User: The target is a winged helix-turn-helix transcriptional regulator from Parabacteroides, possibly just one domain: MNDSELRDKDVDAVRYLGKRYIKFPWAIINRMLDANQRERRLGFVHMVLFVSSNFMDGKSVVNGKVNVCDTGEFVSTYEDLAALLDLSTSTLRRCVQELREAGLVDIDRASDASRFHVNGYEAFMRGTETGTFPQNSPGKNHHSAEKLKEEELRRFGDQKPRTDLLD
The starting nanobody is: EVQLVESGGGLVQPGGSLRLSCVGSGRIDIIRTMGWYRQAPGQEPEFLARIYRSGRTDYADSVKGRFTISRDLAKSTVYLQMDYLKPEDTAVYYCNALILGPEGHAWGQGTQVTVSS

Modelled complex:
């Protein structure tokens, strides 16, 4: 397709859609479209955790504290996550517990926050069918986690308000 | 990445009004809420107001009735109308967004509001 044949409505649509995309599991999309309201809610919670997860090993800053946030992890408070989803914290806790019981997420404690682990994230995002055939070159991926940490520190620094006040 | 830029701060007398603006740019498609915080010298940051994508709003009790958050979706802009300002409202005011992604939040650099006679 050349530029002289591009329709105006396609230009407008691309402006809305943007150029960025993510690799994303159909299973979560299907759950988000389930006829059952509780299933849809679980799909949306799982989706937010998935798209908010770090794409490489690194760190995150929550409430002014630096936390480990490796591939497939998201560090947040329940209050912030509930606000992202426009849910009550009690509803969110029930949804997270059900996802845990299904083996889809795990949680451990971070500094003044929770670290959510989206199980299967790294294998899905890398496209690896097994751990026996390397798909990635060694090296620069670990350097990228360090770079992400540097960018976060430059962006937020010590002068920004702490996020714990959203609770 | 999401960038937030505040404007509208300044010096105002007690009882006066100011309107702050915050323009979002960059990855505005991942913004879930926009809102305002403030920090006075020697104090912890304080949540003030938040507006969700649905248009629902939340306010801190300390500013309810005096501050109003609103938005212009076409301009990716949120406003904070501050009325009946008091010396206690003197602070740096920060725009905030809850965003999808590992960062969780985006912040502006802040704008100074000073209320004094």
């Amino acid at each position: 397709m050349n530029d002289s044949e591009l329709r105006d409505k396609d230009v407008d649509a691309v402006r809305y859609l943007g150029k960025r995309y993510i690799k994303f599991p159909w299973a979560i999309i299907n759950r988000m479209l389930d006829a059952n309201q509780r299933e849809r809610r679980l799909g949306f919670v799982h989706m937010v955790l998935f798209v908010s997860s770090n794409f490489m090993d690194g760190k995150s800053v929550v409430n002014g504290k630096v936390n480990v946030c490796d591939t497939g992890e998201f560090v947040s408070t329940y209050e912030d996550l509930a606000a992202l989803l426009d849910l009550s914290t009690s509803t969110l806790r029930r949804c997270v517990q059900e996802l845990r019981e299904a083996g889809l997420v795990d949680i451990d404690r971070a500094s003044d926050a929770s670290r959510f682990h989206v199980n299967g994230y790294e294998a899905f995002m890398r496209g690896t069918e097994t751990g026996t055939f390397p798909q990635n070159s060694p090296g620069k991926n670990h350097h990228s986690a360090e770079k992400l940490k540097e960018e976060e520190l430059r962006r937020f620094g010590d002068q920004k308000p702490r996020t714990d006040l959203l609770d | 990445e999401v960038q937030l830029v505040e404007s509208g701060g300044g010096l105002v007398q007690p009882g006066g009004s100011l309107r702050l603006s915050c323009v979002g740019s960059g990855r505005i498609d991942i913004i879930r809420t926009m809102g305002w915080y403030r920090q006075a010298p020697g104090q912890e940051p304080e949540f003030l107001a938040r507006i969700y994508r649905s248009g629902r709003t939340d306010y801190a009790d300390s500013v309810k009735g005096r501050f109003t958050i609103s938005r212009d979706l076409a301009k990716s802009t949120v406003y904070l109308q501050m009325d009946y300002l008091k010396p206690e409202d003197t602070a740096v005011y920060y725009c905030n967004a809850l965003i999808l992604g590992p960062e969780g939040h985006a912040w502006g650099q802040g704008t100074q509001v000073t209320v004094s006679s």
Where do they meet?

Expert: The nanobody's CDR3 lies against the target's helical V48, V51, S52, D80, A83 and L84, while CDR2 reaches target loop residue D86. Numbering is sequential along each chain. All structures and outcomes here are computed, not measured. Each mutant is built on and compared with the template, the best nanobody so far.

User: What does Y52F/L98R do? Y52 touches target A83 and D86, and L98 target D80, A83 and L84.

Expert: It is a large predicted loss, with no reliable pose. Arginine may fit poorly against that partly nonpolar patch, though the missing tyrosine hydroxyl could also matter.

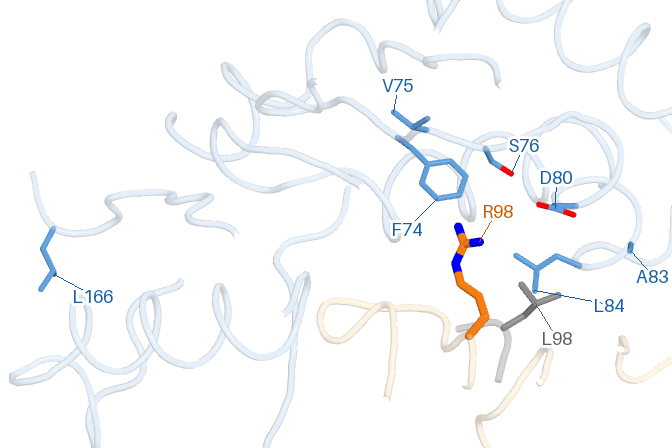
L98R near target D80, A83 and L84, with the old side chain gray, the new orange and target residues blue. Throughout, dashed lines are the polar contacts of just the one model drawn; the text goes by what most predictions agree on, which may be fewer bonds.

User: And M34A/Y52R? M34 has no lasting target contact, and Y52 rests on target A83 and D86.

Expert: This ranks higher and becomes the template. R52 keeps those contacts, adding a salt bridge to target D86 and a hydrogen bond to target L87's backbone. The pose shifts: binder R50 pairs with target D80 and binder T33 meets A83, while binder R27 and R32 disengage. Charge pairing probably helps, though M34A isn't tested alone.

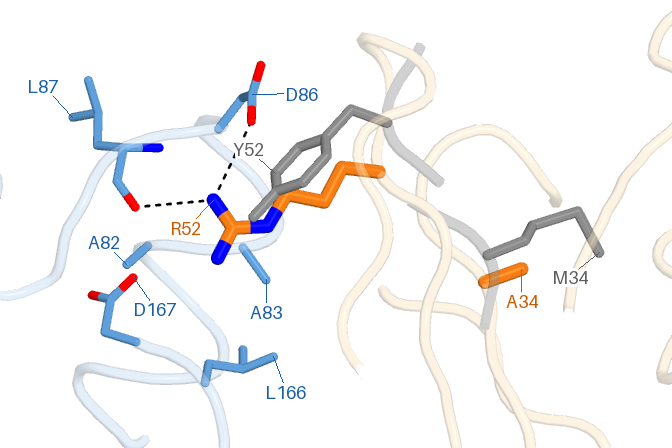
Y52R/M34A with target A83, D86 and L87.

User: R32A/G104S? Neither residue now holds a steady contact.

Expert: The modelled interaction gets stronger, so both carry forward. S104 touches target F74, while A32 makes no stable contact. The added packing or the removal of an unpaired arginine might explain it.

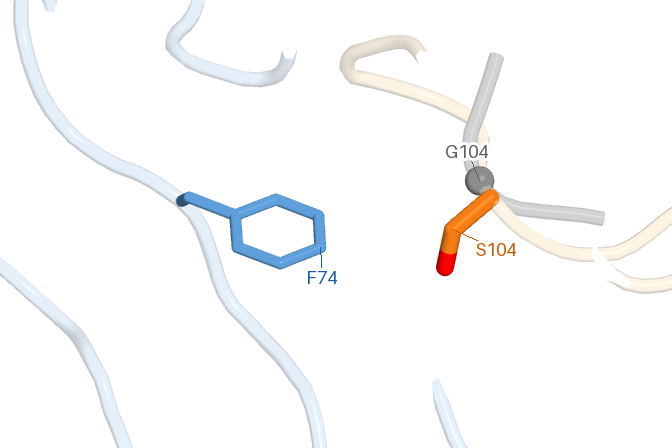
G104S beside target F74.

User: In R56H/L98I, R56 starts out salt-bridged to target D86, and L98 against target D80. What happens?

Expert: It is a poorer predicted binder. The pose moves and I98 touches target D80 and L84, but H56 loses contact. Histidine, shorter and mostly neutral, is probably a weak substitute in the salt bridge.

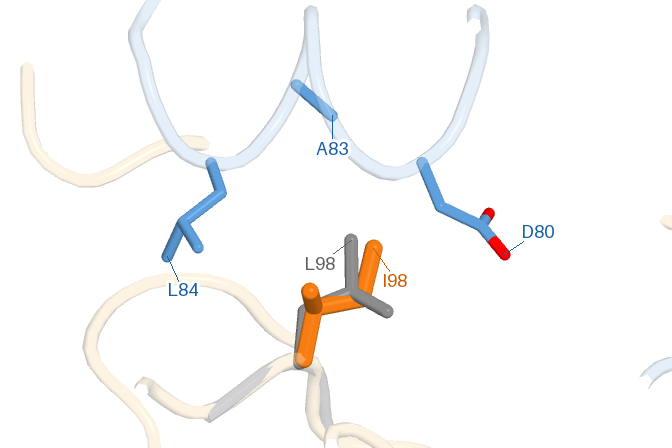
L98I with target D80, A83 and L84.

User: G101K/P102S? G101's backbone hydrogen-bonds to target S52, and P102 touches target S52 and N54.

Expert: It ranks far lower, and no dependable pose emerges. Glycine's flexibility and proline's rigidity may together shape the loop for that hydrogen bond.

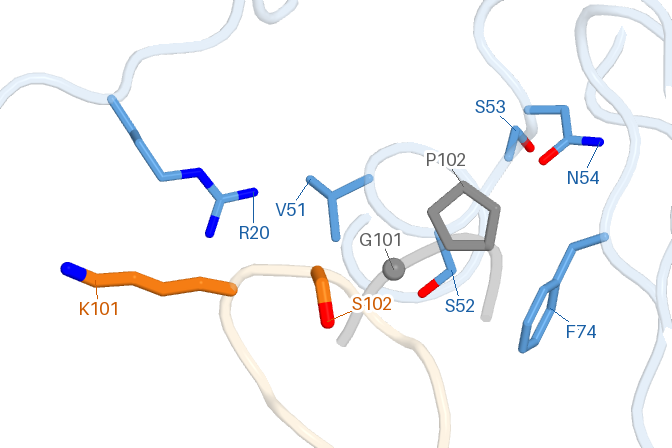
P102S/G101K laid onto the template's pose, near target V51, S52 and N54.

User: R50H/S54H? R50 pairs with target D80 and touches A83, while S54 hydrogen-bonds to target D86.

Expert: This is predicted to be very harmful, leaving the pose uncertain. Links to both aspartates are probably disrupted at once.

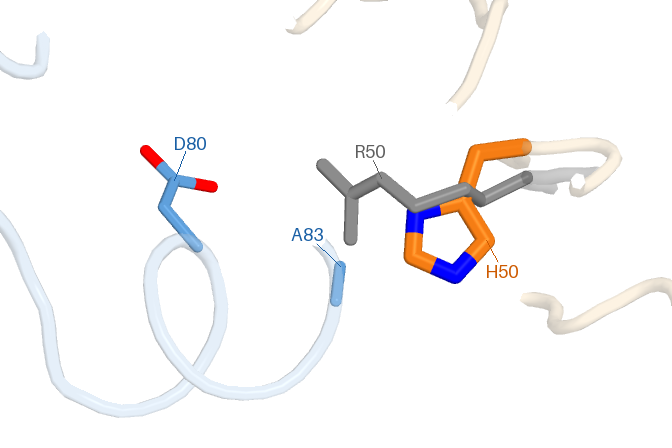
R50H near target D80 and A83.

User: What about T33A/R52L? T33 touches target A83, and R52 contacts target A83, D86 and L87.

Expert: The modelled interaction weakens. In a shifted pose, A33 loses contact, and L52 still touches target A83 and D86 but forms neither the salt bridge nor the hydrogen bond. Losing those is the likely cost, despite a new salt bridge between binder E44 and target K65.

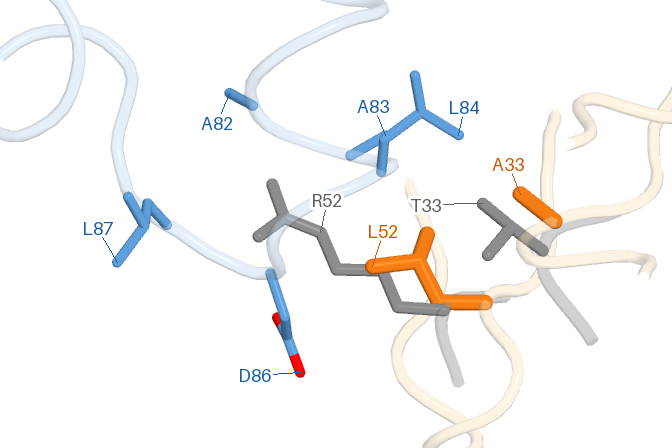
R52L/T33A with target A83, D86 and L87.

User: L98A/L100M? L98 lies against target D80, and L100 against target V48 and V51.

Expert: A large predicted loss follows, without a trustworthy pose. Alanine may leave a gap, and flexible methionine may fit the valines less snugly than a branched side chain.

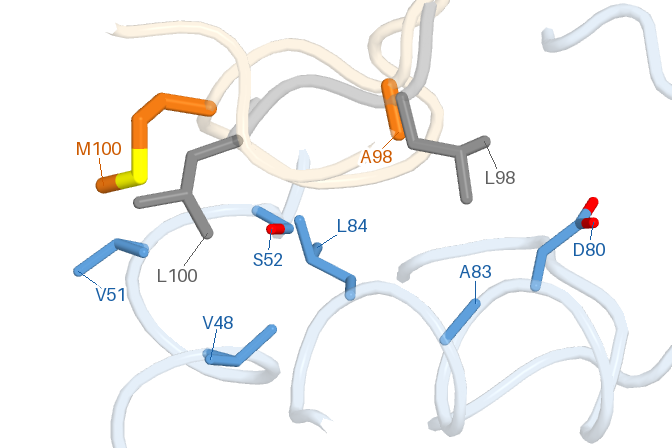
L100M/L98A laid onto the template's pose, near target V48, V51 and D80.

User: R50T/G101A changes the partners of target D80 and S52. How does it fare?

Expert: It is a much poorer predicted binder, with no settled pose. Threonine cannot form the salt bridge, and even a methyl group at binder position 101 might disturb the loop.

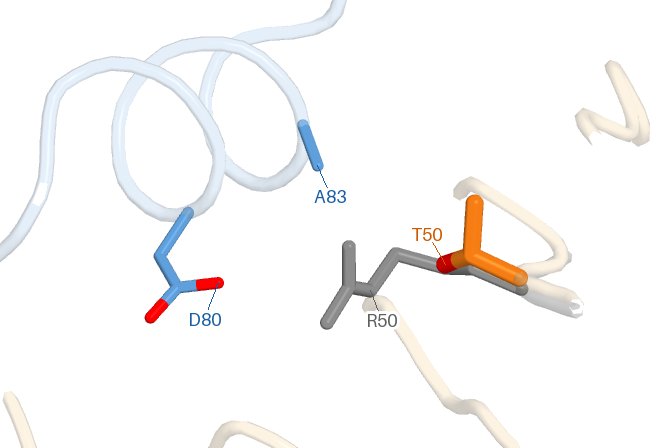
R50T laid onto the template's pose, near target D80 and A83.

User: And L100F/G101R, where the old residues meet target V48, V51 and S52?

Expert: That ranks far lower, and its placement is uncertain. Two bulky neighbors may crowd the target helix.

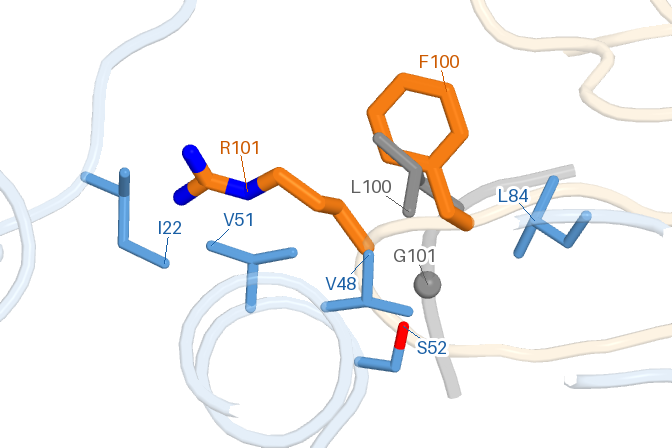
L100F/G101R laid onto the template's pose, near target V48, V51 and S52.

User: T33Y/G101N? T33 rests on target A83, and G101 bonds to target S52.

Expert: The modelled interaction gets much weaker, with no convincing pose. Losing the glycine is a recurring suspect, although tyrosine could also be too large beside target A83.

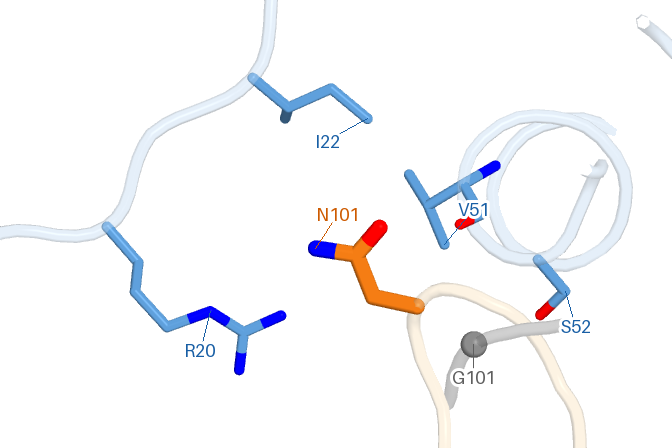
G101N laid onto the template's pose, near target V51 and S52.

User: T33A/L100I? T33 touches target A83, and L100 target V48 and V51.

Expert: This is a predicted gain and becomes the template. A33 makes no steady contact, and I100 keeps only target V48. The pose shifts, bringing binder A32 and L98 onto target L84, while binder P102 leaves target N54 and S104 eases off target F74. Better seating on L84 may be the reason, but neither mutation can be credited alone. The result also suggests that R52L drove the loss in T33A/R52L.

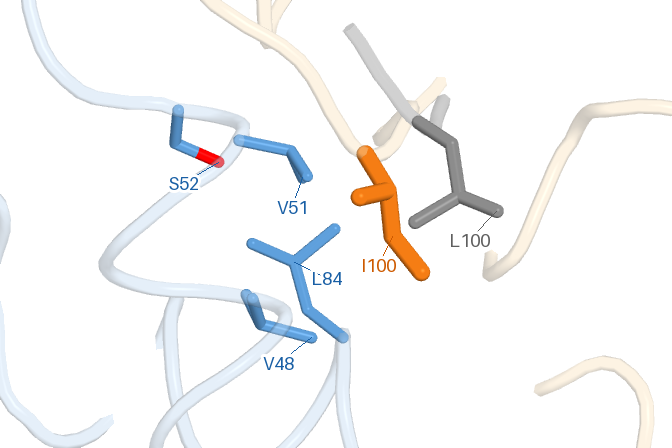
L100I, with the old binder laid onto the new pose, near target V48, V51 and L84.

User: I28L/R56K? I28 has no regular contact, and R56 pairs with target D86.

Expert: The pair is predicted to be harmless but no better, so the template stays. L28 remains out of contact, and K56 touches target D86 and preserves the salt bridge. Binder S104 regains target F74 as L98 leaves target L84. Either positive side chain seems adequate at position 56.

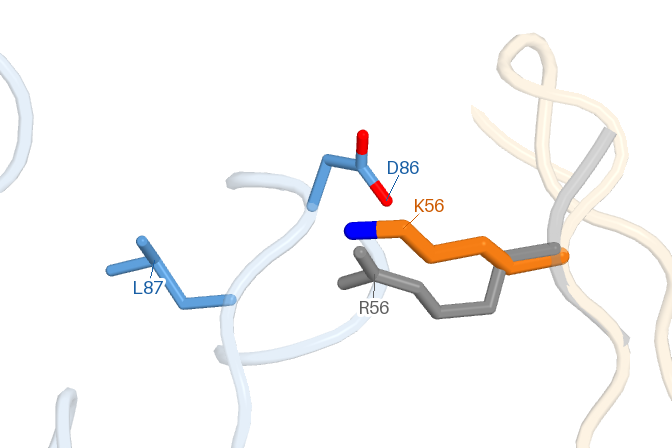
R56K with target D86 and L87.

User: R50M/P102N? R50 contacts target D80 and A83, and P102 target S52.

Expert: It ranks far lower and yields no reliable pose. Methionine offers length without charge, so the salt bridge is probably missed, and removing proline may loosen CDR3.

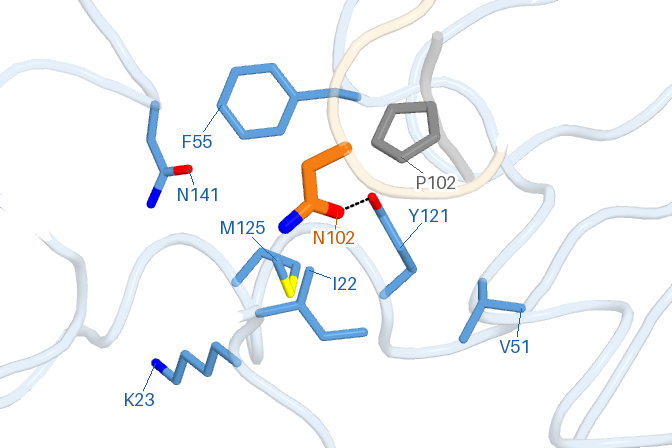
P102N near target K23, V51 and F55.

User: G101L/S104N? G101 hydrogen-bonds to target S52, and S104 only grazes target F74.

Expert: This is predicted to be strongly harmful. L101 lies against target M47, V48 and V51, but the backbone hydrogen bond disappears, and N104 has no lasting contact. In the shifted pose, binder I100 leaves target V48, while binder E103 reaches target F74 and S76. Leucine seems to displace its neighbor, and the new contacts apparently don't compensate.

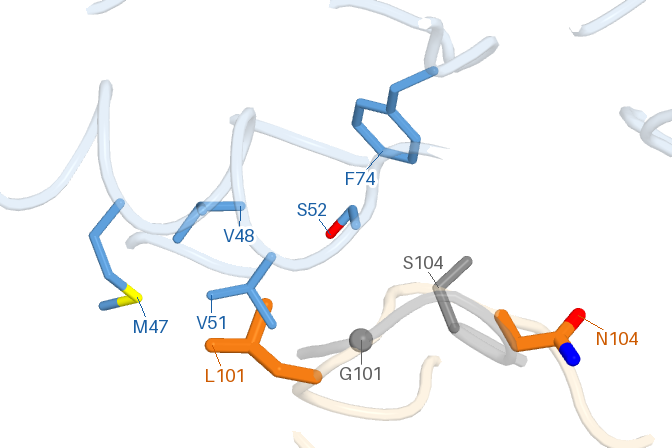
G101L/S104N with target M47, V48, V51, S52 and F74.

User: Which design is best overall?

Expert: R32A/T33A/M34A/Y52R/L100I/G104S ranks far higher than the start and has a confidently predicted interface: EVQLVESGGGLVQPGGSLRLSCVGSGRIDIIAAAGWYRQAPGQEPEFLARIRRSGRTDYADSVKGRFTISRDLAKSTVYLQMDYLKPEDTAVYYCNALIIGPESHAWGQGTQVTVSS

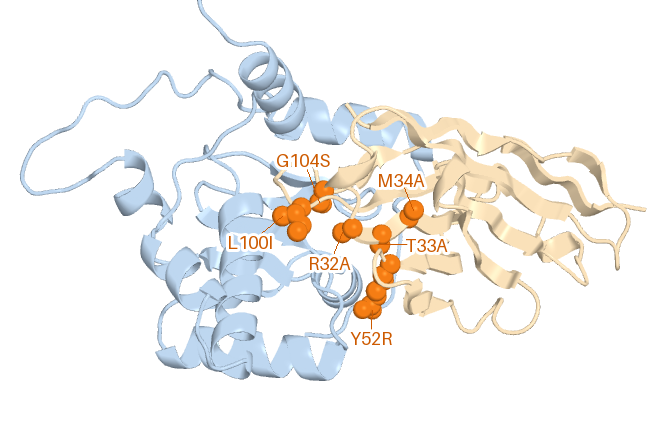
The final complex, target pale blue and binder pale orange, with side chains that differ from the start as orange spheres.

User: So what does this target want from a binder?

Expert: The predictions favor positive charge facing its aspartates. Binder R50 pairs with target D80, supported by a hydrogen bond from binder H105. Binder R52 and either arginine or lysine at 56 pair with target D86, which also accepts a hydrogen bond from binder S54.

They also favor modest nonpolar side chains against the helices: binder A32 and L98 on target L84, and I100 on target V48. Binder G101 and P102 meet target S52, and framework Y94 and W107 cover target F156.

They disfavor removing the charge at binder positions 50, 52 or 56, placing arginine or alanine at 98, adding bulk at 100, and replacing G101 or P102. Since every mutant pairs two mutations, these preferences are inferences, best supported for R50 and G101.